Side-chain replacements in a minibinder against a DinB-like protein

Target, a DinB-like domain-containing protein from an Acidobacteriota bacterium (possibly a single domain of it): MKRILATIAAVIFLGTCACHAQDGNPVSAQLKGSWANIRDLLTKMADKMPDENYRFKPTPELQDFGQRMAHVITFSMRACSQVKGEQKNLSFSATPTKAEVAAAMKQANDECDSVFNSLTDADLQKMINAGRGGQRSEFALLEGLVLEHSQEVYGYSAVYLRLKGIVPPSSERNER

Starting binder: MDDFDELLGGNYKKYFEKALKEYYLIKKVFKEKFGDGENEKELEEILKYFMRFYKRFKRFFSR

The two are predicted to dock like this:
């Protein structure tokens, strides 16, 4: 065990010098991959839902589908712009349409793509003035307000598709 | 204070309680329409995205 651990540590130590070809920013690379995945699922889901179903609520207590999309788009835009030292918000009507969601989703996706594509592991520790949220790390903004929140909204909204007889993007393999 | 500010400010309990109520409402509506059985597995797969969120923030709650 100690001989194996010492060999692994020596190889890992020397291997990190020789294995930098893989990625020197493994946490940021994982976050970038997670973003690409949930971004694509949300985009496909918004596209699969017909415009007439954007007003659909499973029950009166819940937001409609368009409002769910506007909610996730707003979070991603605010968080990613704050990482860049900006304060961007997207505006929606009270009843966001498919066209309105598509346009806003592209803007938020472009904003977050610029952040995740240039992200390094060192960036994750940077403290950002998040306005009313105070000082927060880039990690907290990106992992919490973008990645985890997008997964939450995707989970809720995919059920909306199912209730309207539409296969959610994450379930397409199971459609057979 | 909106949901963005509550979650960012670390008010996880309030945000999480709201999210959990919505989860149960959505689960109830799905089960009323599709019943139990084969559709339960599909519901669980769809809601696994919420369960990832829930498990992470439940740990903050316990600390």
């Amino acid at each position: 065990m100690k001989r194996i651990l010492a060999t692994i540590a020596a190889v890992i130590f020397l291997g990190t010098c020789a294995c930098h070809a893989q990625d020197g920013n493994p946490v940021s690379a994982q976050l970038k991959g997670s973003w690409a995945n949930i971004r694509d699922l949300l985009t496909k889901m918004a596209d699969k839902m017909p415009d007439e179903n954007y007003r659909f609520k499973p029950t009166p207590e819940l937001q409609d589908f368009g409002q769910r999309m506007a909610h996730v788009i707003t979070f991603s835009m605010r968080a990613c712009s704050q990482v860049k030292g900006e304060q961007k918000n997207l505006s929606f009507s009270a009843t966001p349409t498919k066209a309105e969601v598509a346009a806003a989703m592209k803007q938020a996706n472009d904003e977050c793509d610029s952040v995740f594509n240039s992200l390094t592991d060192a960036d994750l520790q940077k403290m950002i003035n998040a306005g009313r949220g105070g000082q927060r790390s880039e990690f907290a903004l990106l992992e919490g307000l973008v990645l985890e929140h997008s997964q939450e909204v995707y989970g809720y909204s995919a059920v909306y598709l199912r209730l309207k007889g539409i296969v959610p993007p994450s379930s397409e393999r199971n459609e057979r | 204070m909106d949901d963005f500010d509550e979650l960012l400010g670390g008010n996880y309990k309030k945000y999480f309680e709201k999210a959990l109520k919505e989860y149960y409402l959505i689960k109830k509506v799905f089960k009323e329409k599709f019943g139990d059985g084969e559709n339960e597995k599909e519901l669980e797969e769809i809601l696994k995205y919420f369960m990832r969120f829930y498990k992470r923030f439940k740990r903050f709650f316990s600390r």

The site is mostly helical. Binder helix 1 lies against target Phe75, Arg78 and Leu145, helix 2 runs past target Leu62, Tyr156 and Leu163, and helix 3 follows the target from Glu143 to Arg162. All structures and binding outcomes here are computed, and none has been tested experimentally. Each design is built on and compared with the parent, the best design up to that point. Replacements always refer to the binder.

1. Y49F+F57M. Tyr49 packs against target Ile38, Leu41, Gln151, Tyr154 and Ser170, while Phe57 only grazes target Glu148. Following these replacements, predicted binding is essentially unaltered, and the parent stays. Phe49 keeps the same partners and Met57 makes no steady contact, so the Tyr49 hydroxyl seems dispensable.

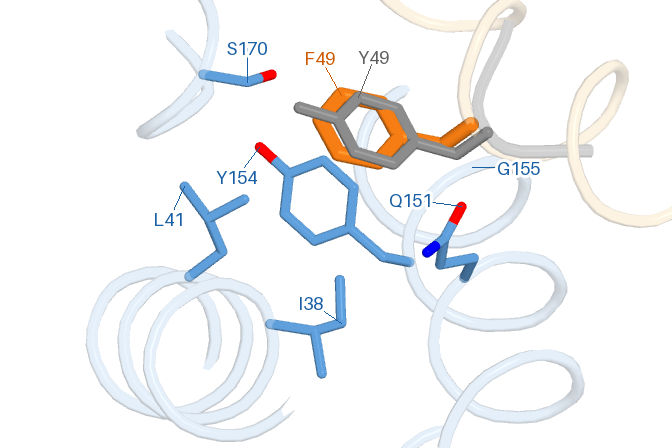
Y49F beside target Ile38, Leu41, Gln151 and Tyr154, with the old side chain gray, the new one orange and target residues blue. These views use one predicted model apiece and draw its polar contacts as dashes; the text counts only contacts that most of the models share.

2. V29L+F53N. Val29 rests on target Pro58 and Leu163, and Phe53 on target Glu148 and Glu152. Swapped into the parent, the pair impairs predicted binding and is dropped. No reliable pose emerges, so contacts cannot explain the result. Losing the broad aromatic face at 53 or lengthening residue 29 could each contribute.

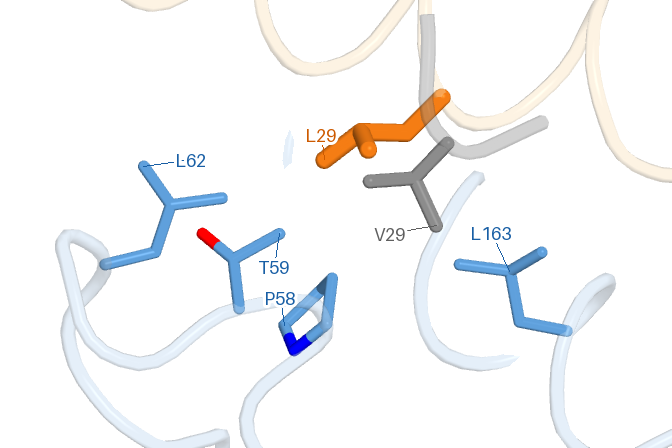
V29L with target Pro58, Thr59, Leu62 and Leu163.

3. M1W+V29L. Met1 brushes target Arg132, and Val29 sits between target Pro58 and Leu163. Applied to the parent, these replacements disfavor modelled binding and are not kept. Trp1 finds no steady partner. Leu29 trades target Leu163 for Thr59, and binder Lys33 loses its hydrogen bond to the Leu163 backbone. The longer side chain may unsettle this end of helix 2.

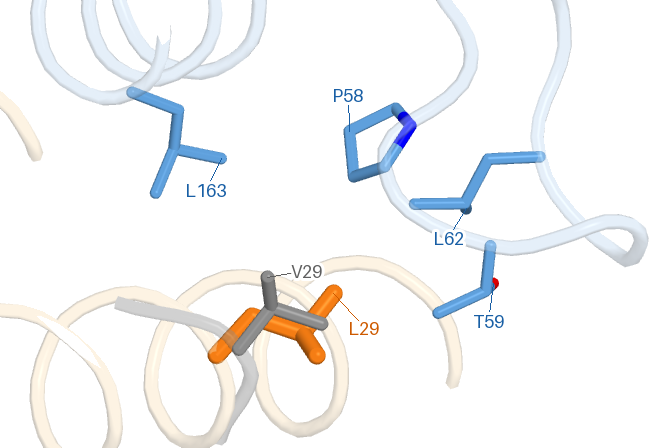
V29L among target Pro58, Thr59, Leu62 and Leu163.

4. Y49S+F50I. Tyr49 covers the target patch around Ile38, Gln151 and Tyr154, and Phe50 lies on target Glu152 and Tyr156. The prediction makes this pair a winner for binding, and it becomes the parent. Ser49 retains only target Gln151, and Ile50 only Glu152. However, binder Glu22 and Ile46 now reach target Tyr156, and binder Glu42 hydrogen-bonds to target Ser171. Removing the rings may let the helices settle differently, though neither replacement is tested alone.

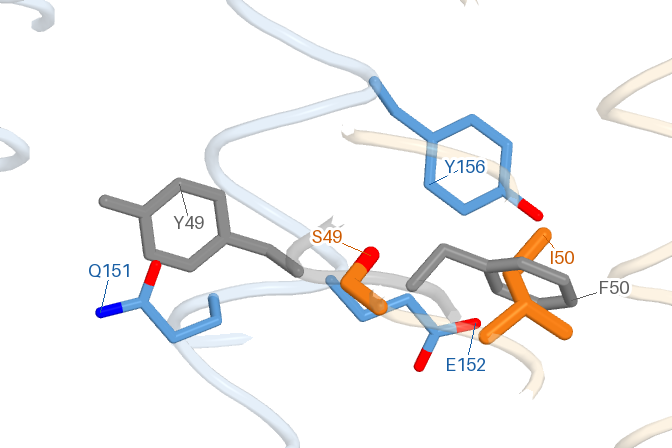
Y49S+F50I with target Gln151, Glu152 and Tyr156, the old binder superposed on the new pose.

5. D3N+F4L. Asp3 hydrogen-bonds to target His71 and touches Phe75. Phe4 nestles among target Phe75, Arg78, Ala79, Gln82 and Leu145. The modelled interface after these replacements is plausibly much less stable, and the parent stands. Asn3 has no steady contact, Leu4 reaches only target Phe75, and binder Asp2 and Asp5 lose their salt bridges to target Arg78. Leucine is probably too small to anchor helix 1 here, and the lost charge may add to the cost.

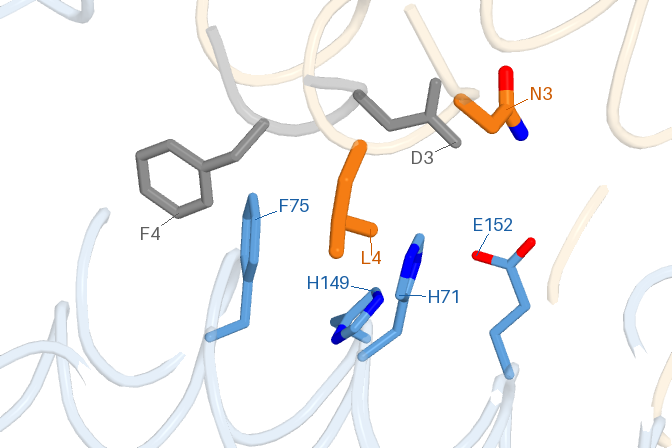
D3N+F4L with target His71, Phe75, His149 and Glu152, the old binder superposed on the new pose.

6. L7T+F61L. Leu7 contacts target Phe75 and Leu145. Phe61 lies against target Arg136, Ala140 and Leu145, with a backbone hydrogen bond to Arg136. The binder bearing both replacements is predicted to engage less tightly than the parent and is discarded. Thr7 keeps only target Leu145, and Leu61 has no lasting contact. Both are smaller than the residues they replace and probably leave this nonpolar patch less well covered.

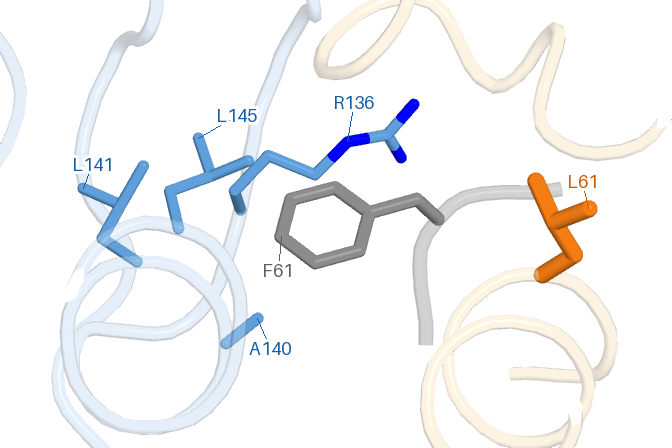
F61L near target Arg136, Ala140, Leu141 and Leu145.

7. F4R+V29L. Phe4 occupies the target pocket bounded by Phe75, Arg78 and Leu145, and Val29 touches target Pro58 and Leu163. Following these replacements, predicted binding is sharply reduced, so the parent remains. The model gives no trustworthy pose. Arginine would bring positive charge into a largely nonpolar pocket beside target Arg78, a likely penalty, but Leu29 is also suspect.

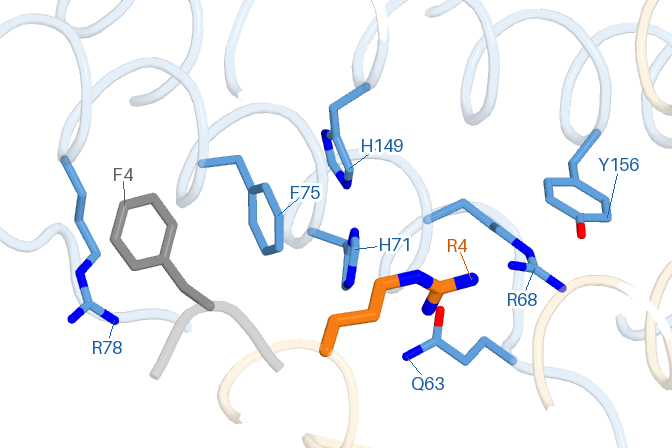
F4R near target His71, Phe75 and Arg78, the variant superposed on the parent's pose.

8. F30W+R52V. Phe30 packs against target Val159 and Arg162, and Arg52 forms a salt bridge with target Glu148. Swapped into the parent, the pair severely impairs predicted binding and is rejected. Trp30 keeps the same partners, but Val52 hardly reaches target Glu148, and binder Lys33 loses its hydrogen bond to target Leu163. The missing charge pair and the bulkier ring are both plausible causes.

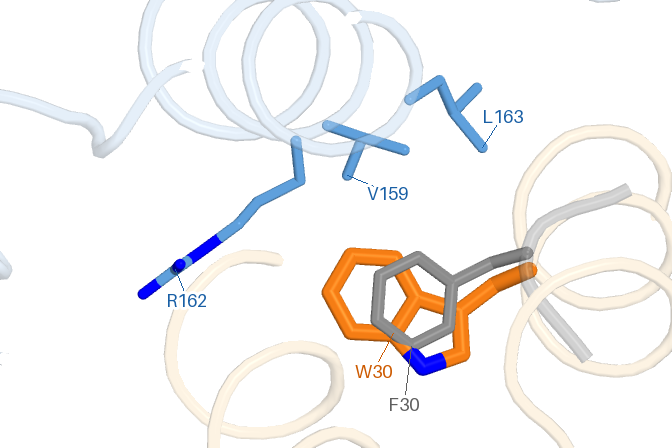
F30W with target Val159, Arg162 and Leu163.

9. E22Y+V29Y. Glu22 forms a salt bridge with target Arg68 and touches Leu62 and Tyr156, while Val29 meets target Pro58 and Leu163. Applied to the parent, these replacements strongly disfavor modelled binding and go no further. The pose is too uncertain to assign contacts. Tyrosine cannot reproduce the salt bridge, and the added rings may crowd helix 2 against the target.

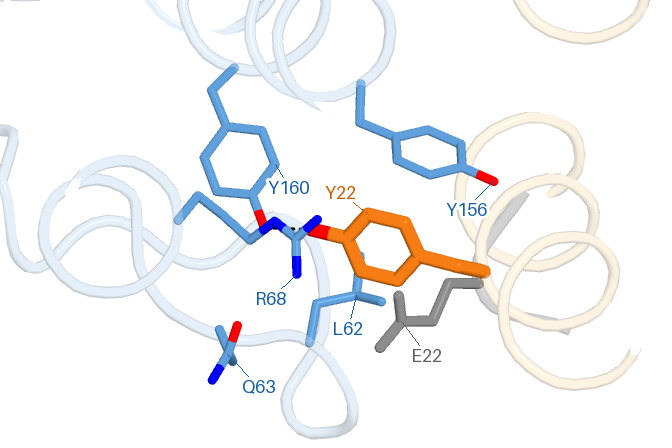
E22Y near target Leu62, Arg68, Tyr156 and Tyr160.

10. F4Y+F30Y. Phe4 fills the pocket at target Phe75, Ala79 and Gln82, and Phe30 lies on target Val159 and Arg162. On the prediction, the pair is a winner for binding and becomes the parent. Both rings keep their packing, and Tyr4 adds hydrogen bonds to target Gln82 and the Ala79 backbone. Binder Ser49 also bonds to the target Glu152 backbone. The pocket's polar rim plausibly suits a hydroxyl, although a contribution from Tyr30 cannot be excluded.

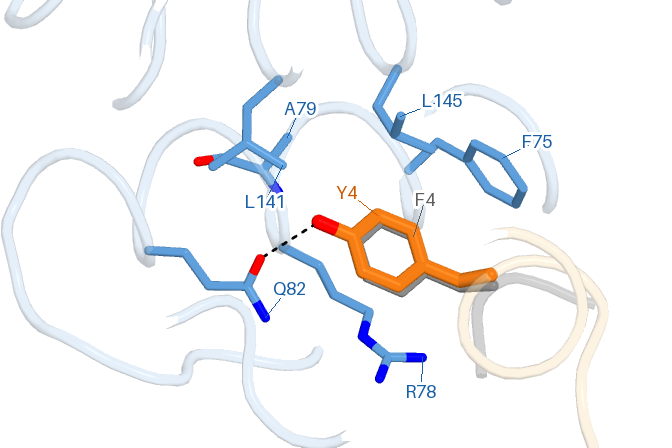
F4Y with target Phe75, Arg78, Ala79, Gln82 and Leu145.

11. D5I+L25M. Asp5 pairs with target Arg78 and touches Arg132, and Leu25 rests on target Leu62. The modelled interface after these replacements is plausibly less stable, and the parent is retained. Met25 keeps target Leu62 and adds Glu61, whereas Ile5 holds only target Arg132. Losing an acid between these target arginines is the likelier cause.

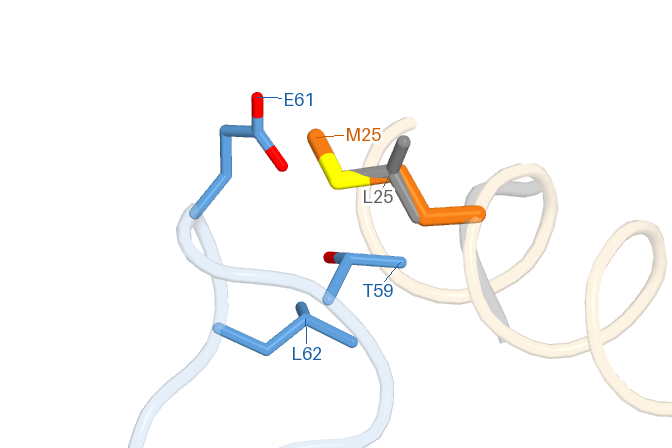
L25M beside target Thr59, Glu61 and Leu62.

12. Y23H+Y30E. Tyr23 skims target Tyr156, and Tyr30 packs against target Val159 and Arg162. The binder bearing this pair is expected to engage far less tightly than the parent and is set aside. His23 hydrogen-bonds to target Tyr156, but Glu30 touches only Val159 and forms no salt bridge with Arg162. Binder Tyr15 loses its hydrogen bonds to target His149 and Glu152, and binder Ala19 its bond to Tyr156. Position 30 appears to need a ring more than a complementary charge.

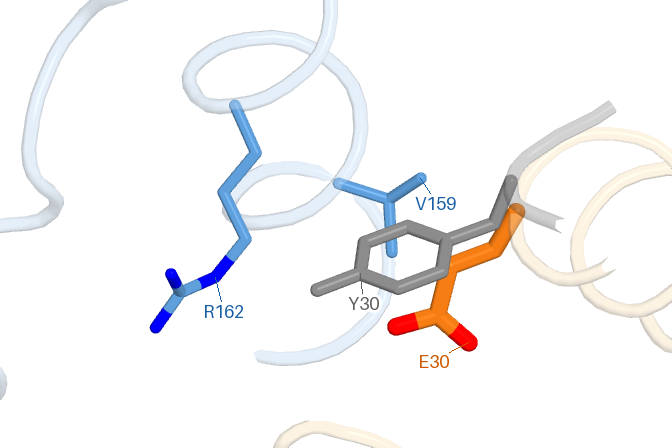
Y30E with target Val159 and Arg162.

13. I26T+I50F. Ile26 contacts target Leu62, Tyr156 and Val159, and Ile50 contacts target Glu152 and Tyr156. Following these replacements, predicted binding is reduced, and neither is carried forward. Thr26 keeps only target Val159, and the restored Phe50 scarcely meets Glu152. Threonine is probably too small and polar for this hydrophobic cluster, and phenylalanine may fit less well than isoleucine, consistent with design 4.

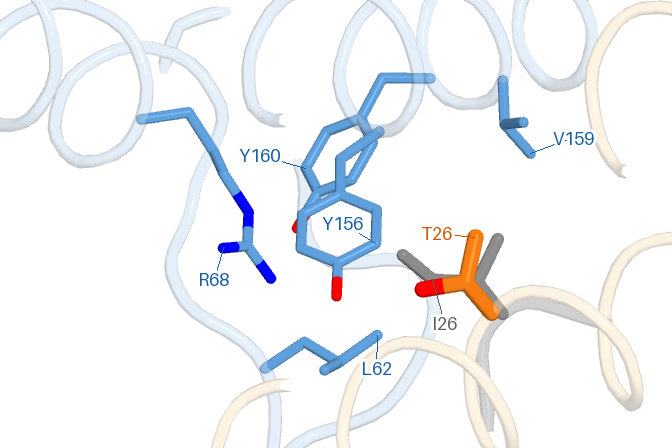
I26T among target Leu62, Tyr156, Val159 and Tyr160.

14. A19M+E42Q. Ala19 makes a backbone hydrogen bond to target Tyr156. Glu42 forms a salt bridge with target Arg162, though it also lies near the like-charged Glu175. Swapped into the parent, the pair impairs predicted binding and is dropped. Met19 keeps the backbone bond and reaches target Glu152, while binder Tyr15 loses its hydrogen bond to that residue. Gln42 offers target Arg162 only a neutral hydrogen bond. Either the lost charge or crowding by methionine could be responsible.

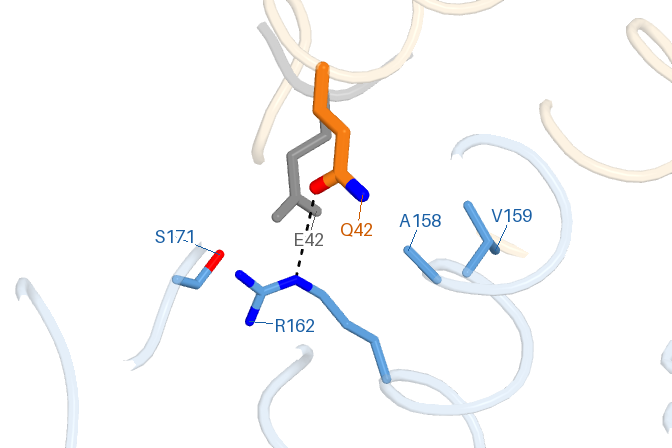
E42Q near target Ala158, Val159, Arg162 and Ser171.

15. L8Y+F34M. Leu8 lies on target Gly133 and Leu145, with a backbone hydrogen bond to Arg136. Phe34 covers target Arg162 and Leu163. Applied to the parent, these replacements heavily disfavor modelled binding and are not kept. Tyr8 has no stable contact, and Met34 only grazes the former partners. Binder Asp2 and Asp3 also release target Arg78 and His71, suggesting that a ring at 8 displaces helix 1.

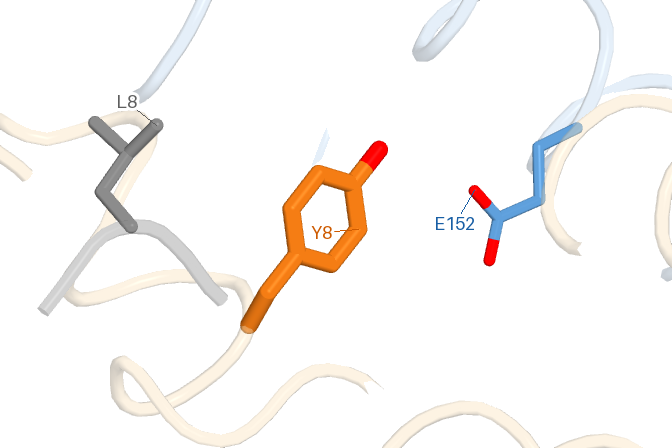
L8Y with target Glu152, the old binder superposed on the new pose.

16. I46M+S49K. Ile46 sits on target Gly155 and Tyr156, and Ser49 hydrogen-bonds to the target Glu152 backbone. The prediction marks this pair as a winner for binding, and it becomes the parent. Met46 extends the packing to target Val159, and Lys49 both packs against and hydrogen-bonds to target Gln151. Contacts along helix 2 shift, with gains and losses. Long, flexible side chains may follow this surface better, and lysine may suit its nearby acids, but their effects are not separated.

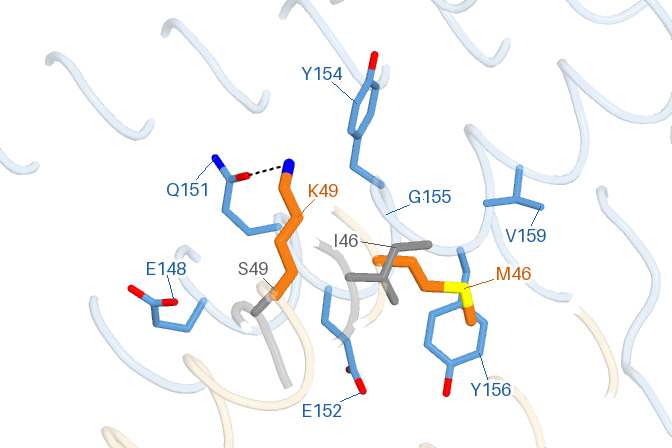
I46M+S49K with target Gln151, Glu152, Gly155, Tyr156 and Val159.

17. K41R+E42D. Lys41 lightly touches target Ser170, Ser171 and Asn174. Glu42 pairs with target Arg162, hydrogen-bonds to Ser171 and packs against Ala158 and Pro168. The modelled interface after these replacements is plausibly as stable as before, and the parent stays. Asp42 keeps the salt bridge but loses the other partners. Arg41 pairs with target Glu175 while approaching the like-charged Arg162. Gains and losses may cancel, and comparison with design 14 suggests that charge matters more than length at 42.

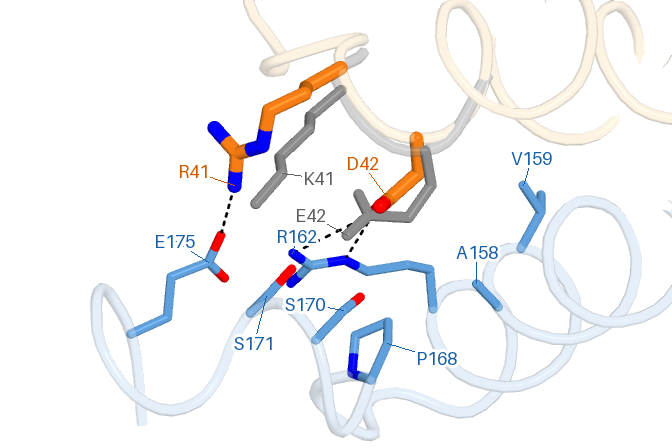
K41R+E42D with target Arg162, Pro168, Ser171 and Glu175.

18. L25A+R56K. Leu25 now only skims target Thr59, Glu61 and Leu62, while Arg56 forms salt bridges with target Glu143 and Glu148. The binder bearing this pair is predicted to engage about as tightly as the parent, which is retained. Lys56 preserves the salt bridges, and Ala25 just brushes target Thr59. Either base seems to serve at 56, and position 25 appears peripheral.

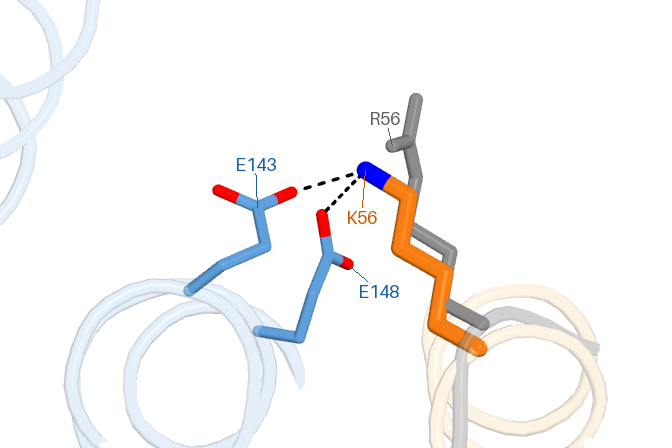
R56K with target Glu143 and Glu148.

The best design overall is design 16, which carries F4Y+F30Y+I46M+S49K+F50I, with Lys49 standing where the start has tyrosine. Its predicted binding is far better than that of the starting binder, and its interface is modelled with confidence.

Final binder: MDDYDELLGGNYKKYFEKALKEYYLIKKVYKEKFGDGENEKELEEMLKKIMRFYKRFKRFFSR

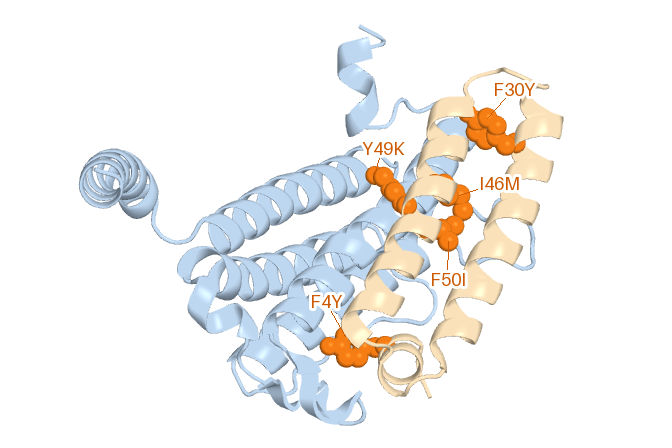
The final complex, with the target pale blue, the binder pale orange and side chains that differ from the start as orange spheres.

Because the replacements come in pairs, preferences at single positions remain inferences. On binder helix 1, the predictions favor an aromatic residue at 4, preferably tyrosine, in the pocket formed by target Phe75, Ala79, Gln82 and Leu145. They also favor leucines at 7 and 8, with acids at 2, 3 and 5 facing target Arg78 and His71.

On helix 2, they favor glutamate at 22 for target Arg68, isoleucine at 26, valine at 29, and tyrosine or phenylalanine at 30 with phenylalanine at 34 over target Val159, Arg162 and Leu163. On helix 3, they favor an acid at 42 for target Arg162, methionine at 46 and isoleucine at 50 around target Tyr156, and lysine at 49 for target Gln151. Basic residues at 52 and 56 complement target Glu148 and Glu143, and phenylalanines at 53 and 61 supply packing.

The predictions argue against removing these salt bridges, shrinking the hydrophobic anchors at 4, 7, 26 or 61, placing charge at 4 or 30, and adding bulk at 8 or 29.